The target is a PepSY domain-containing protein from Pseudomonadota: MKKITGIAITAWLLALSHALPVSASGDMCTVSMDQWQPRETLQAELEAKGWRIKKIESDDGCYEVYAITENGKRVEAYFNPKTFDLVKSKED

The starting nanobody, numbered sequentially like the target: QVQLVESGGGLVQVGGSLRLSCVVSGSIFSLASVGWYRQAPGKRREMVADISSGGSTKYAGSVKGRFTISRDNAKKTSYLQMNNVKPEDTGVYYCRLEFLSSYWGQGTQVTVSS

Predicted structure:
């Protein structure tokens, strides 16, 4: 029993190192979680552009941002979490 | 996703006029600035005109007073009105949509002939 513990650990580590890409066909953004940039980075870039951020959430595989734009417009905007491309927006 | 399609290019005589259109698919248009750029053979792509999401415009000195940029957010379209065209206006005209990153169209050829 004590002689087998080293081999079992190696098998488990190999299984854990082989992460499958996760993509849901219904999601608007299809970026693996390990490729996501921090939400704080997105917030800083939008604030530098003059946006006032109310909140940032994850939805449909994207960052969903509720904010006031530099022009004073209220928006709900979806960003690719790797590239920060704007993929969808809704204005008031 | 986001696609930009330029149209309205073609052959125009010196001193003539031409109107270019850039139609954008997707909801991003009203939040982004729109730029028109041109590239002559063997030259770098250069800014021609820009219009912000709020409607403020900028022009390259070589086109100021002759070209007018506009946008229609309802139609998700930008226009470049080119008046009194010159031979140096010949080139491929590109629409650029900019927010945090840039999106480019494939371009439309404008050829000014005498």
């Amino acid at each position: 029993m004590k002689k087998i513990t080293g081999i079992a650990i190696t098998a488990w580590l190999l299984a854990l190192s082989h992460a499958l890409p996760v993509s849901a066909s219904g999601d608007m953004c299809t970026v693996s979680m390990d490729q996501w940039q921090p939400r704080e980075t997105l917030q800083a870039e939008l604030e530098a552009k003059g946006w006032r951020i109310k909140k940032i959430e994850s939805d449909d595989g994207c960052y969903e941002v509720y904010a006031i734009t530099e022009n004073g417009k209220r928006v709900e905007a979806y960003f690719n979490p790797k590239t920060f491309d704007l993929v969808k927006s809704k204005e008031d | 996703q986001v696609q930009l399609v330029e149209s309205g290019g073609g052959l125009v005589q010196v001193g003539g006029s031409l109107r270019l259109s850039c139609v954008v698919s997707g909801s991003i248009f009203s939040l982004a600035s729109v730029g028109w750029y041109r590239q002559a053979p063997g030259k770098r792509r250069e800014m021609v005109a820009d219009i912000s999401s709020g409607g403020s415009t900028k022009y390259a000195g070589s086109v100021k007073g002759r070209f007018t940029i506009s946008r229609d957010n309802a139609k998700k379209t930008s226009y470049l009105q080119m008046n009194n065209v010159k031979p140096e206006d010949t080139g491929v005209y590109y629409c650029r949509l900019e927010f945090l990153s840039s999106y480019w169209g494939q371009g439309t050829q404008v050829t000014v002939s005498s």

All structures and binding outcomes here are computed predictions, with no measured affinities behind them.

## Step 1: Positions 27 and 100

Ser27Pro + Leu100Glu in the nanobody is predicted to bind far worse than the starting design, which remains the parent. Originally, Ser27 hydrogen-bonds to target Ser89 through both backbone and side chain, and Leu100 rests against target Leu46. The variant has no reliable pose, but proline lacks a backbone NH and glutamate brings charge to a nonpolar contact, so either could be responsible.

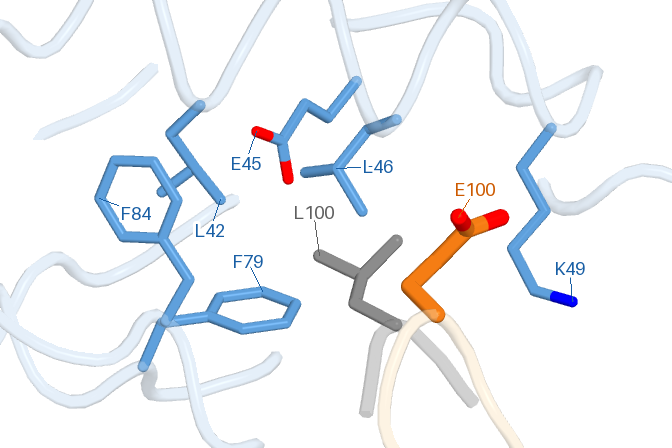
Leu100Glu overlaid on the parent's pose, old side chain gray and new orange, with target Leu42, Glu45, Leu46, Lys49, Phe79 and Phe84 in blue. Only one of the repeated predictions is pictured each time, with dashes for its possible hydrogen bonds; the description keeps to bonds found in a majority of the models.

## Step 2: Positions 27 and 30

Ser27Leu + Ser30His is computed to be unfavorable and is dropped. The parent's serines hydrogen-bond to target Ser89 and Glu91, respectively, while the variant cannot be placed with confidence. Leucine has no hydroxyl to offer, which may explain part of the loss.

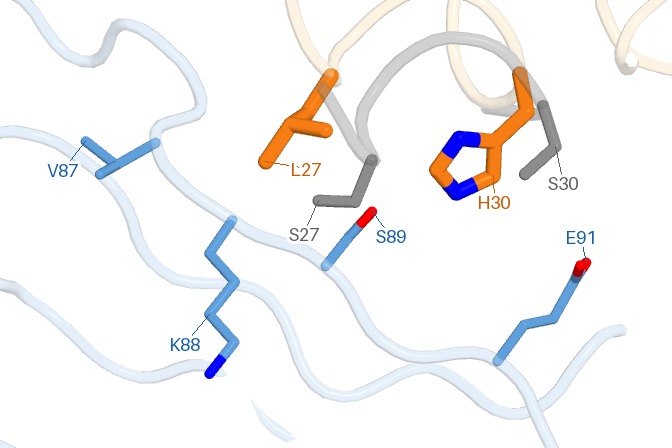
Ser27Leu + Ser30His with target Val87, Lys88, Ser89 and Glu91.

## Step 3: Positions 30 and 98

With Ser30Phe + Glu98Ser, the nanobody is predicted to bind better and becomes the parent. Phe30 only grazes target Glu91, where serine made a hydrogen bond, and binder Ser101 loses its bond to target Asp85. Position 98 has no consistent contact before or after. The contacts do not explain this gain.

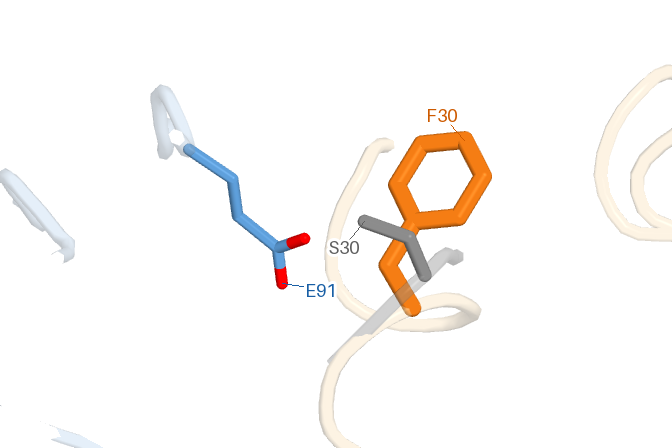
Ser30Phe beside target Glu91.

## Step 4: Positions 28, 54 and 98

Ile28Val + Gly54Arg + Ser98Arg is computed to be strongly unfavorable, so the parent stands. No dependable pose emerges. Valine may weaken the packing of Ile28 against target Leu86, and the long, charged arginines may fit poorly where small residues made little or no contact.

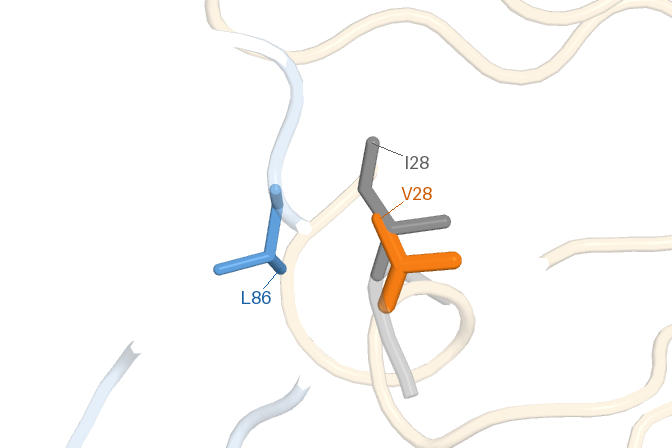
Ile28Val beside target Leu86.

## Step 5: Positions 30, 32 and 54

Phe30Ser + Ala32Gln + Gly54Ser is computed to be favorable and is carried forward. Ser30 recovers its hydrogen bond to target Glu91, Gln32 just reaches target Leu86, and Ser54, like glycine, brushes target Asn71.

Elsewhere, binder Ile28 gains packing against target Val87 and Lys88, and binder Leu100 against target Phe84, while binder Ser27, Ser53 and Tyr103 each lose a hydrogen bond. The added packing may outweigh those losses, but no single replacement can be credited.

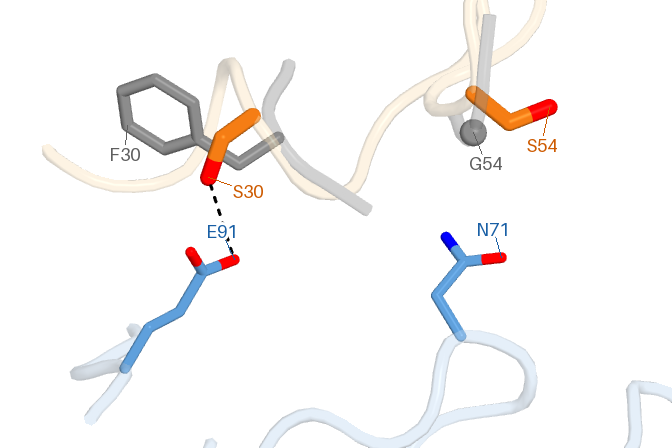
Phe30Ser + Gly54Ser with target Asn71 and Glu91.

## Step 6: Positions 30 and 32

Ser30Phe + Gln32Leu is predicted to bind better, giving a new parent. This time Phe30 trades serine's hydrogen bond for packing across target Val75, Ser89, Lys90 and Glu91. Leu32, like glutamine, only skims target Leu86.

Binder Ser53 and Tyr103 regain hydrogen bonds to target Asn71 and Asp85, and binder Phe99 picks up target Leu86, although some other contacts lapse. A ring can cover both valine and the carbon portions of polar side chains, a plausible benefit, though its effect is not separated from that of Leu32.

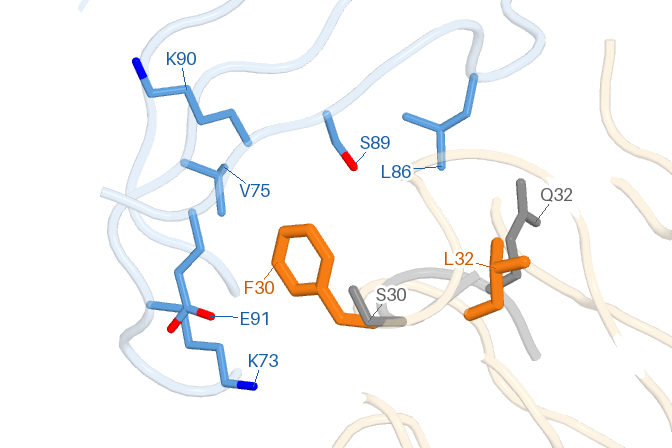
Ser30Phe + Gln32Leu with target Lys73, Val75, Leu86, Ser89, Lys90 and Glu91.

## Step 7: Positions 27 and 30

The pair Ser27Lys + Phe30Trp is predicted to bind much worse and is discarded. Its placement is uncertain. Lysine removes the hydroxyl that bonds to target Ser89 and may be repelled by target Lys88, while tryptophan may be too large for the site Phe30 occupies.

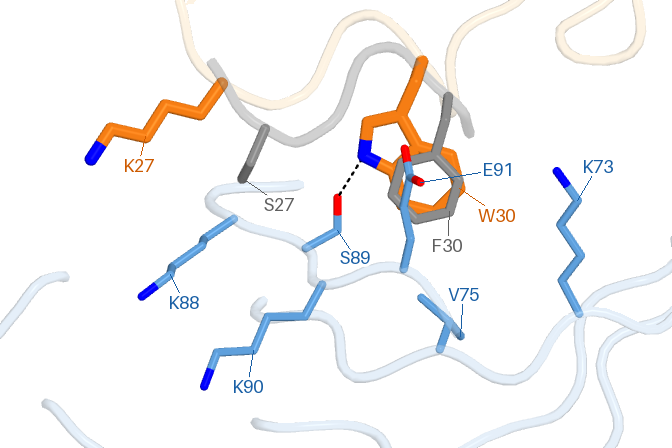
Ser27Lys + Phe30Trp with target Lys73, Val75, Lys88, Ser89, Lys90 and Glu91.

## Step 8: Positions 28, 54 and 99

Ile28His + Ser54His + Phe99Asp is computed to be highly unfavorable and is not kept. In the parent, Phe99 nestles among target Leu46, Lys49, Trp51, Phe79 and Leu86, and Ile28 lies against target Leu86 and Lys88. The variant has no trustworthy pose, but burying aspartate in that largely hydrophobic pocket would probably be costly.

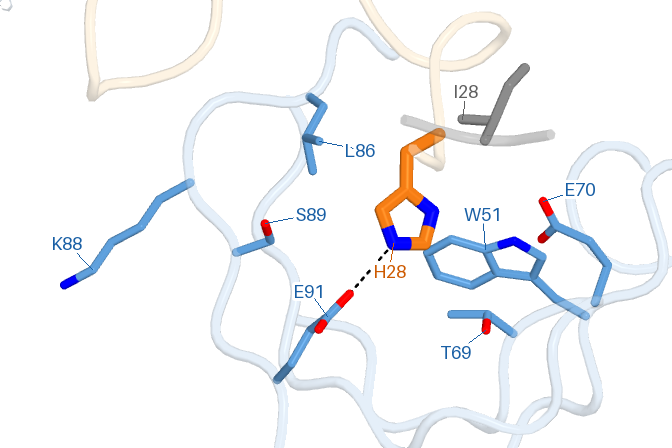
Ile28His with target Trp51, Thr69, Glu70, Leu86, Lys88, Ser89 and Glu91.

## Step 9: Positions 54, 99 and 103

Ser54Asn + Phe99Tyr + Tyr103Glu is predicted to bind far worse, leaving the parent unchanged. The new contacts cannot be assigned reliably. Tyrosine adds a hydroxyl that the pocket around Phe99 may not accommodate. Glutamate, meanwhile, could be repelled by target Asp85, with which Tyr103 both packs and hydrogen-bonds.

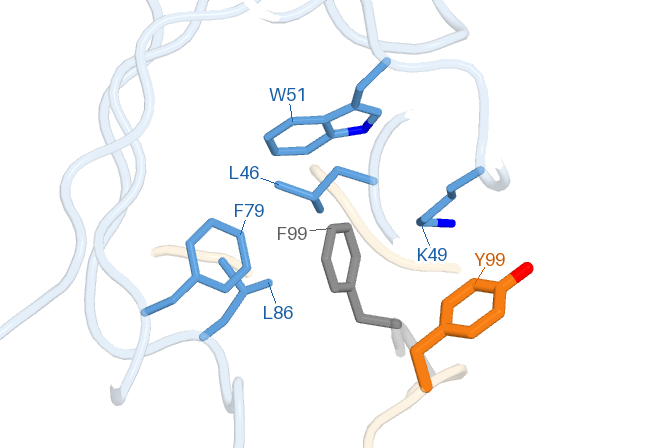
Phe99Tyr overlaid on the parent's pose, with target Leu46, Lys49, Trp51, Phe79 and Leu86.

## Step 10: Positions 30 and 54

Phe30Ser + Ser54Gly is computed to be very unfavorable and is set aside. Ser30 again hydrogen-bonds to target Glu91, but the ring's broad packing is gone, and position 54 stays marginal to target Asn71. The bond appears a poor substitute here. Since Phe30Ser belonged to a favorable set in step 5, its effect may depend on the residues accompanying it.

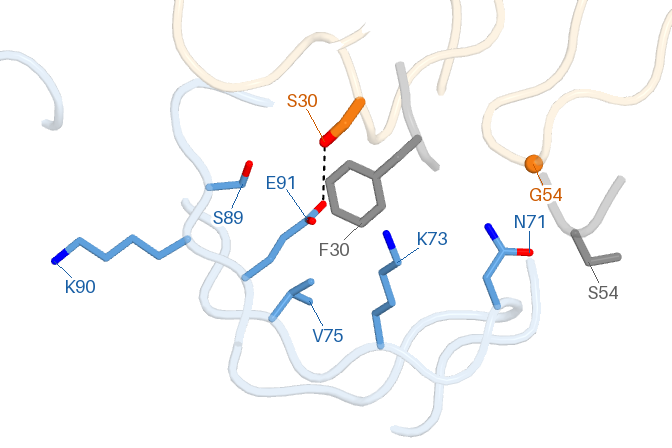
Phe30Ser + Ser54Gly with target Asn71, Lys73, Val75, Ser89, Lys90 and Glu91.

## Step 11: Positions 99 and 103

With Phe99Tyr + Tyr103Glu, predicted binding is far worse, and the parent is retained. As in step 9, no clear pose results, so Ser54Asn is not needed for that loss. The hydroxyl in the pocket and the charge near target Asp85 both remain possible causes.

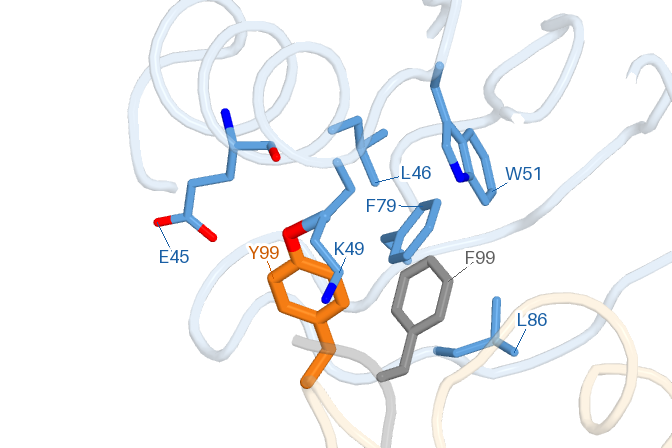
Phe99Tyr with target Glu45, Leu46, Lys49, Trp51, Phe79 and Leu86.

## Step 12: Positions 30, 32 and 103

Phe30Lys + Leu32Gly + Tyr103Phe is computed to be strongly unfavorable and is rejected. The binding geometry is unresolved. Lysine would replace ring packing with a positive charge near target Lys90, glycine may loosen CDR1, and Phe103 lacks the hydroxyl to bond with target Asp85.

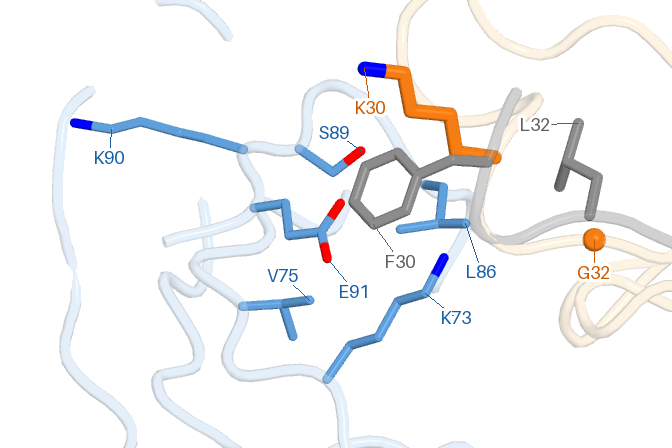
Phe30Lys + Leu32Gly overlaid on the parent's pose, with target Lys73, Val75, Leu86, Ser89, Lys90 and Glu91.

## Step 13: Positions 27 and 100

The Ser27Lys + Leu100Met variant is predicted to bind much worse and goes no further. It cannot be positioned reliably. Lysine again removes serine's side-chain bond to target Ser89, and flexible methionine replaces a leucine lying against target Glu45. The parallel with step 7 casts suspicion on Lys27 without isolating it.

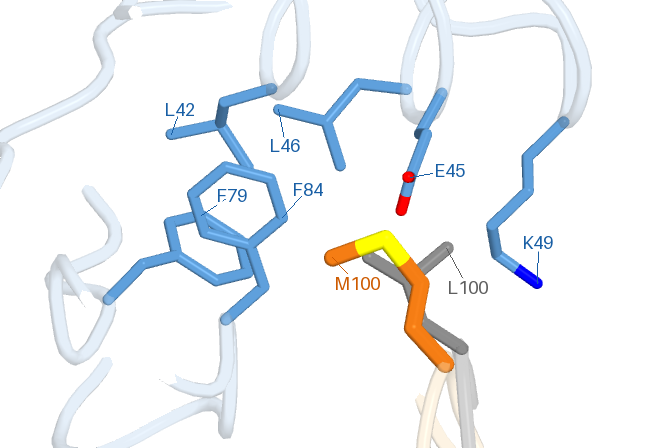
Leu100Met with target Leu42, Glu45, Leu46, Lys49, Phe79 and Phe84.

## Step 14: Positions 27 and 53

Ser27Glu + Ser53Asn is computed to be roughly neutral, and the parent stays. Glu27 keeps the backbone hydrogen bond to target Ser89 but loses the side-chain one. Asn53 bonds to target Glu70 as well as Asn71, while binder Ser101 lets go of target Asp85. Gains and losses may cancel, and serine is evidently not indispensable at position 27.

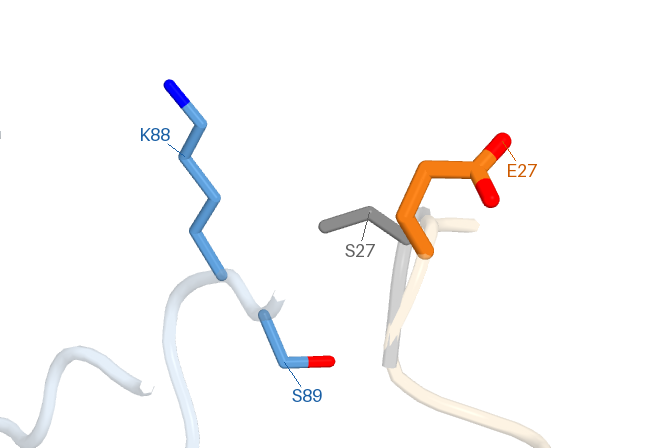
Ser27Glu with target Lys88 and Ser89.

## Step 15: Positions 28 and 103

Ile28Trp + Tyr103Phe is predicted to bind far worse and is dropped. No convincing arrangement is found. Tryptophan may be too bulky for isoleucine's place against target Leu86 and Lys88, and phenylalanine again forfeits the hydrogen bond to target Asp85.

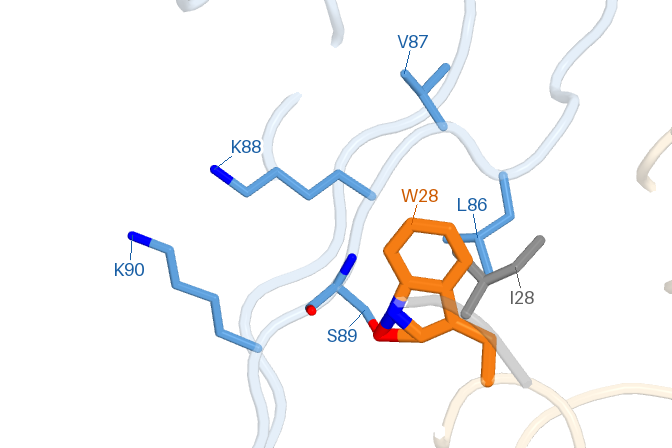
Ile28Trp with target Leu86, Val87, Lys88, Ser89 and Lys90.

## Step 16: Positions 27 and 99

Together, Ser27Leu + Phe99Gln are computed to be highly unfavorable, and neither is kept. Although the pose is uncertain, both seem chemically mismatched. Leucine's side chain cannot bond to target Ser89, and polar glutamine is unlikely to replace a ring against target Trp51 and Phe79.

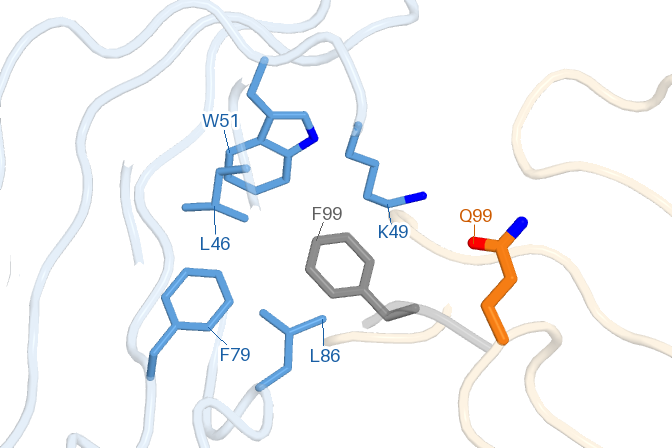
Phe99Gln overlaid on the parent's pose, with target Leu46, Lys49, Trp51, Phe79 and Leu86.

## Step 17: Positions 30 and 54

Phe30Asn + Ser54Asn is predicted to bind much worse, so the parent holds. Asn30 merely grazes target Glu91, and Asn54, like serine, hardly meets target Asn71. Binder Tyr103 gains a hydrogen bond to the backbone of target Leu86, but this apparently cannot offset the lost ring packing.

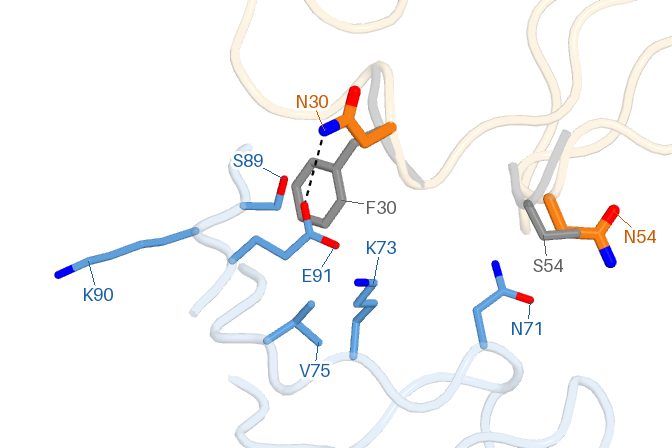
Phe30Asn + Ser54Asn with target Asn71, Lys73, Val75, Ser89, Lys90 and Glu91.

## Step 18: Positions 28 and 54

Ile28Phe + Ser54Asn is computed to be favorable and is adopted. Phe28 keeps isoleucine's contact with target Leu86 and exchanges target Lys88 for Val87, while Asn54 remains at the fringe of target Asn71. Binder Leu100 gains packing against target Leu46, although binder Ser27 loses its backbone hydrogen bond and Ser101 its bond to target Asp85.

A single flat ring may suit this strand better than smaller valine, polar histidine or larger tryptophan, though none was tried alone. The presence of Asn54 here also points to Phe30Asn as the likelier liability in step 17.

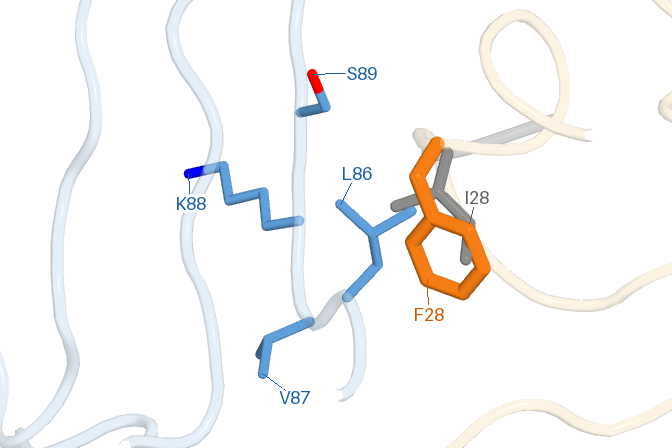
Ile28Phe with target Leu86, Val87, Lys88 and Ser89.

## The resulting design

The best design carries Ile28Phe + Ser30Phe + Ala32Leu + Gly54Asn + Glu98Ser. It has a confidently modelled interface and is predicted to bind far better than the start.

Its sequence: QVQLVESGGGLVQVGGSLRLSCVVSGSFFFLLSVGWYRQAPGKRREMVADISSNGSTKYAGSVKGRFTISRDNAKKTSYLQMNNVKPEDTGVYYCRLSFLSSYWGQGTQVTVSS

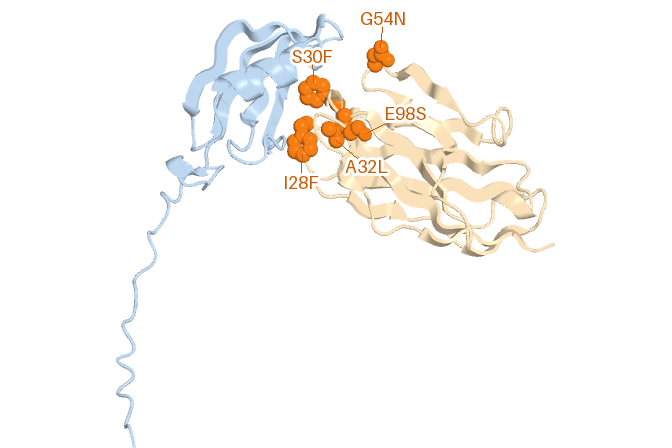
The final complex, target pale blue and binder pale orange, with side chains that differ from the start as orange spheres.

## What this target wants

The predictions favor hydrophobic packing bordered by hydrogen bonds. In CDR3, Phe99 occupies the pocket of target Leu46, Lys49, Trp51, Phe79 and Leu86, with Leu100 against the adjoining helix. In CDR1, Phe28 covers target Leu86 and Val87, Leu31 meets target Trp51 and Leu86, and Phe30 spans target Val75 and Ser89 through Glu91.

Around these, the models favor hydrogen-bonding side chains at binder positions 27, 53 and 103, facing target Ser89, Asn71 and Asp85, respectively. Binder positions 32, 54 and 98 make little direct contact.

Because the replacements came in groups, the cautions are inferences. The predictions disfavor polar or charged groups at binder position 99, lysine, leucine or proline at 27, tryptophan at 28 or 30, and loss of tyrosine at 103. Once Phe30 is packed against the target, they favor keeping its ring over a small polar side chain.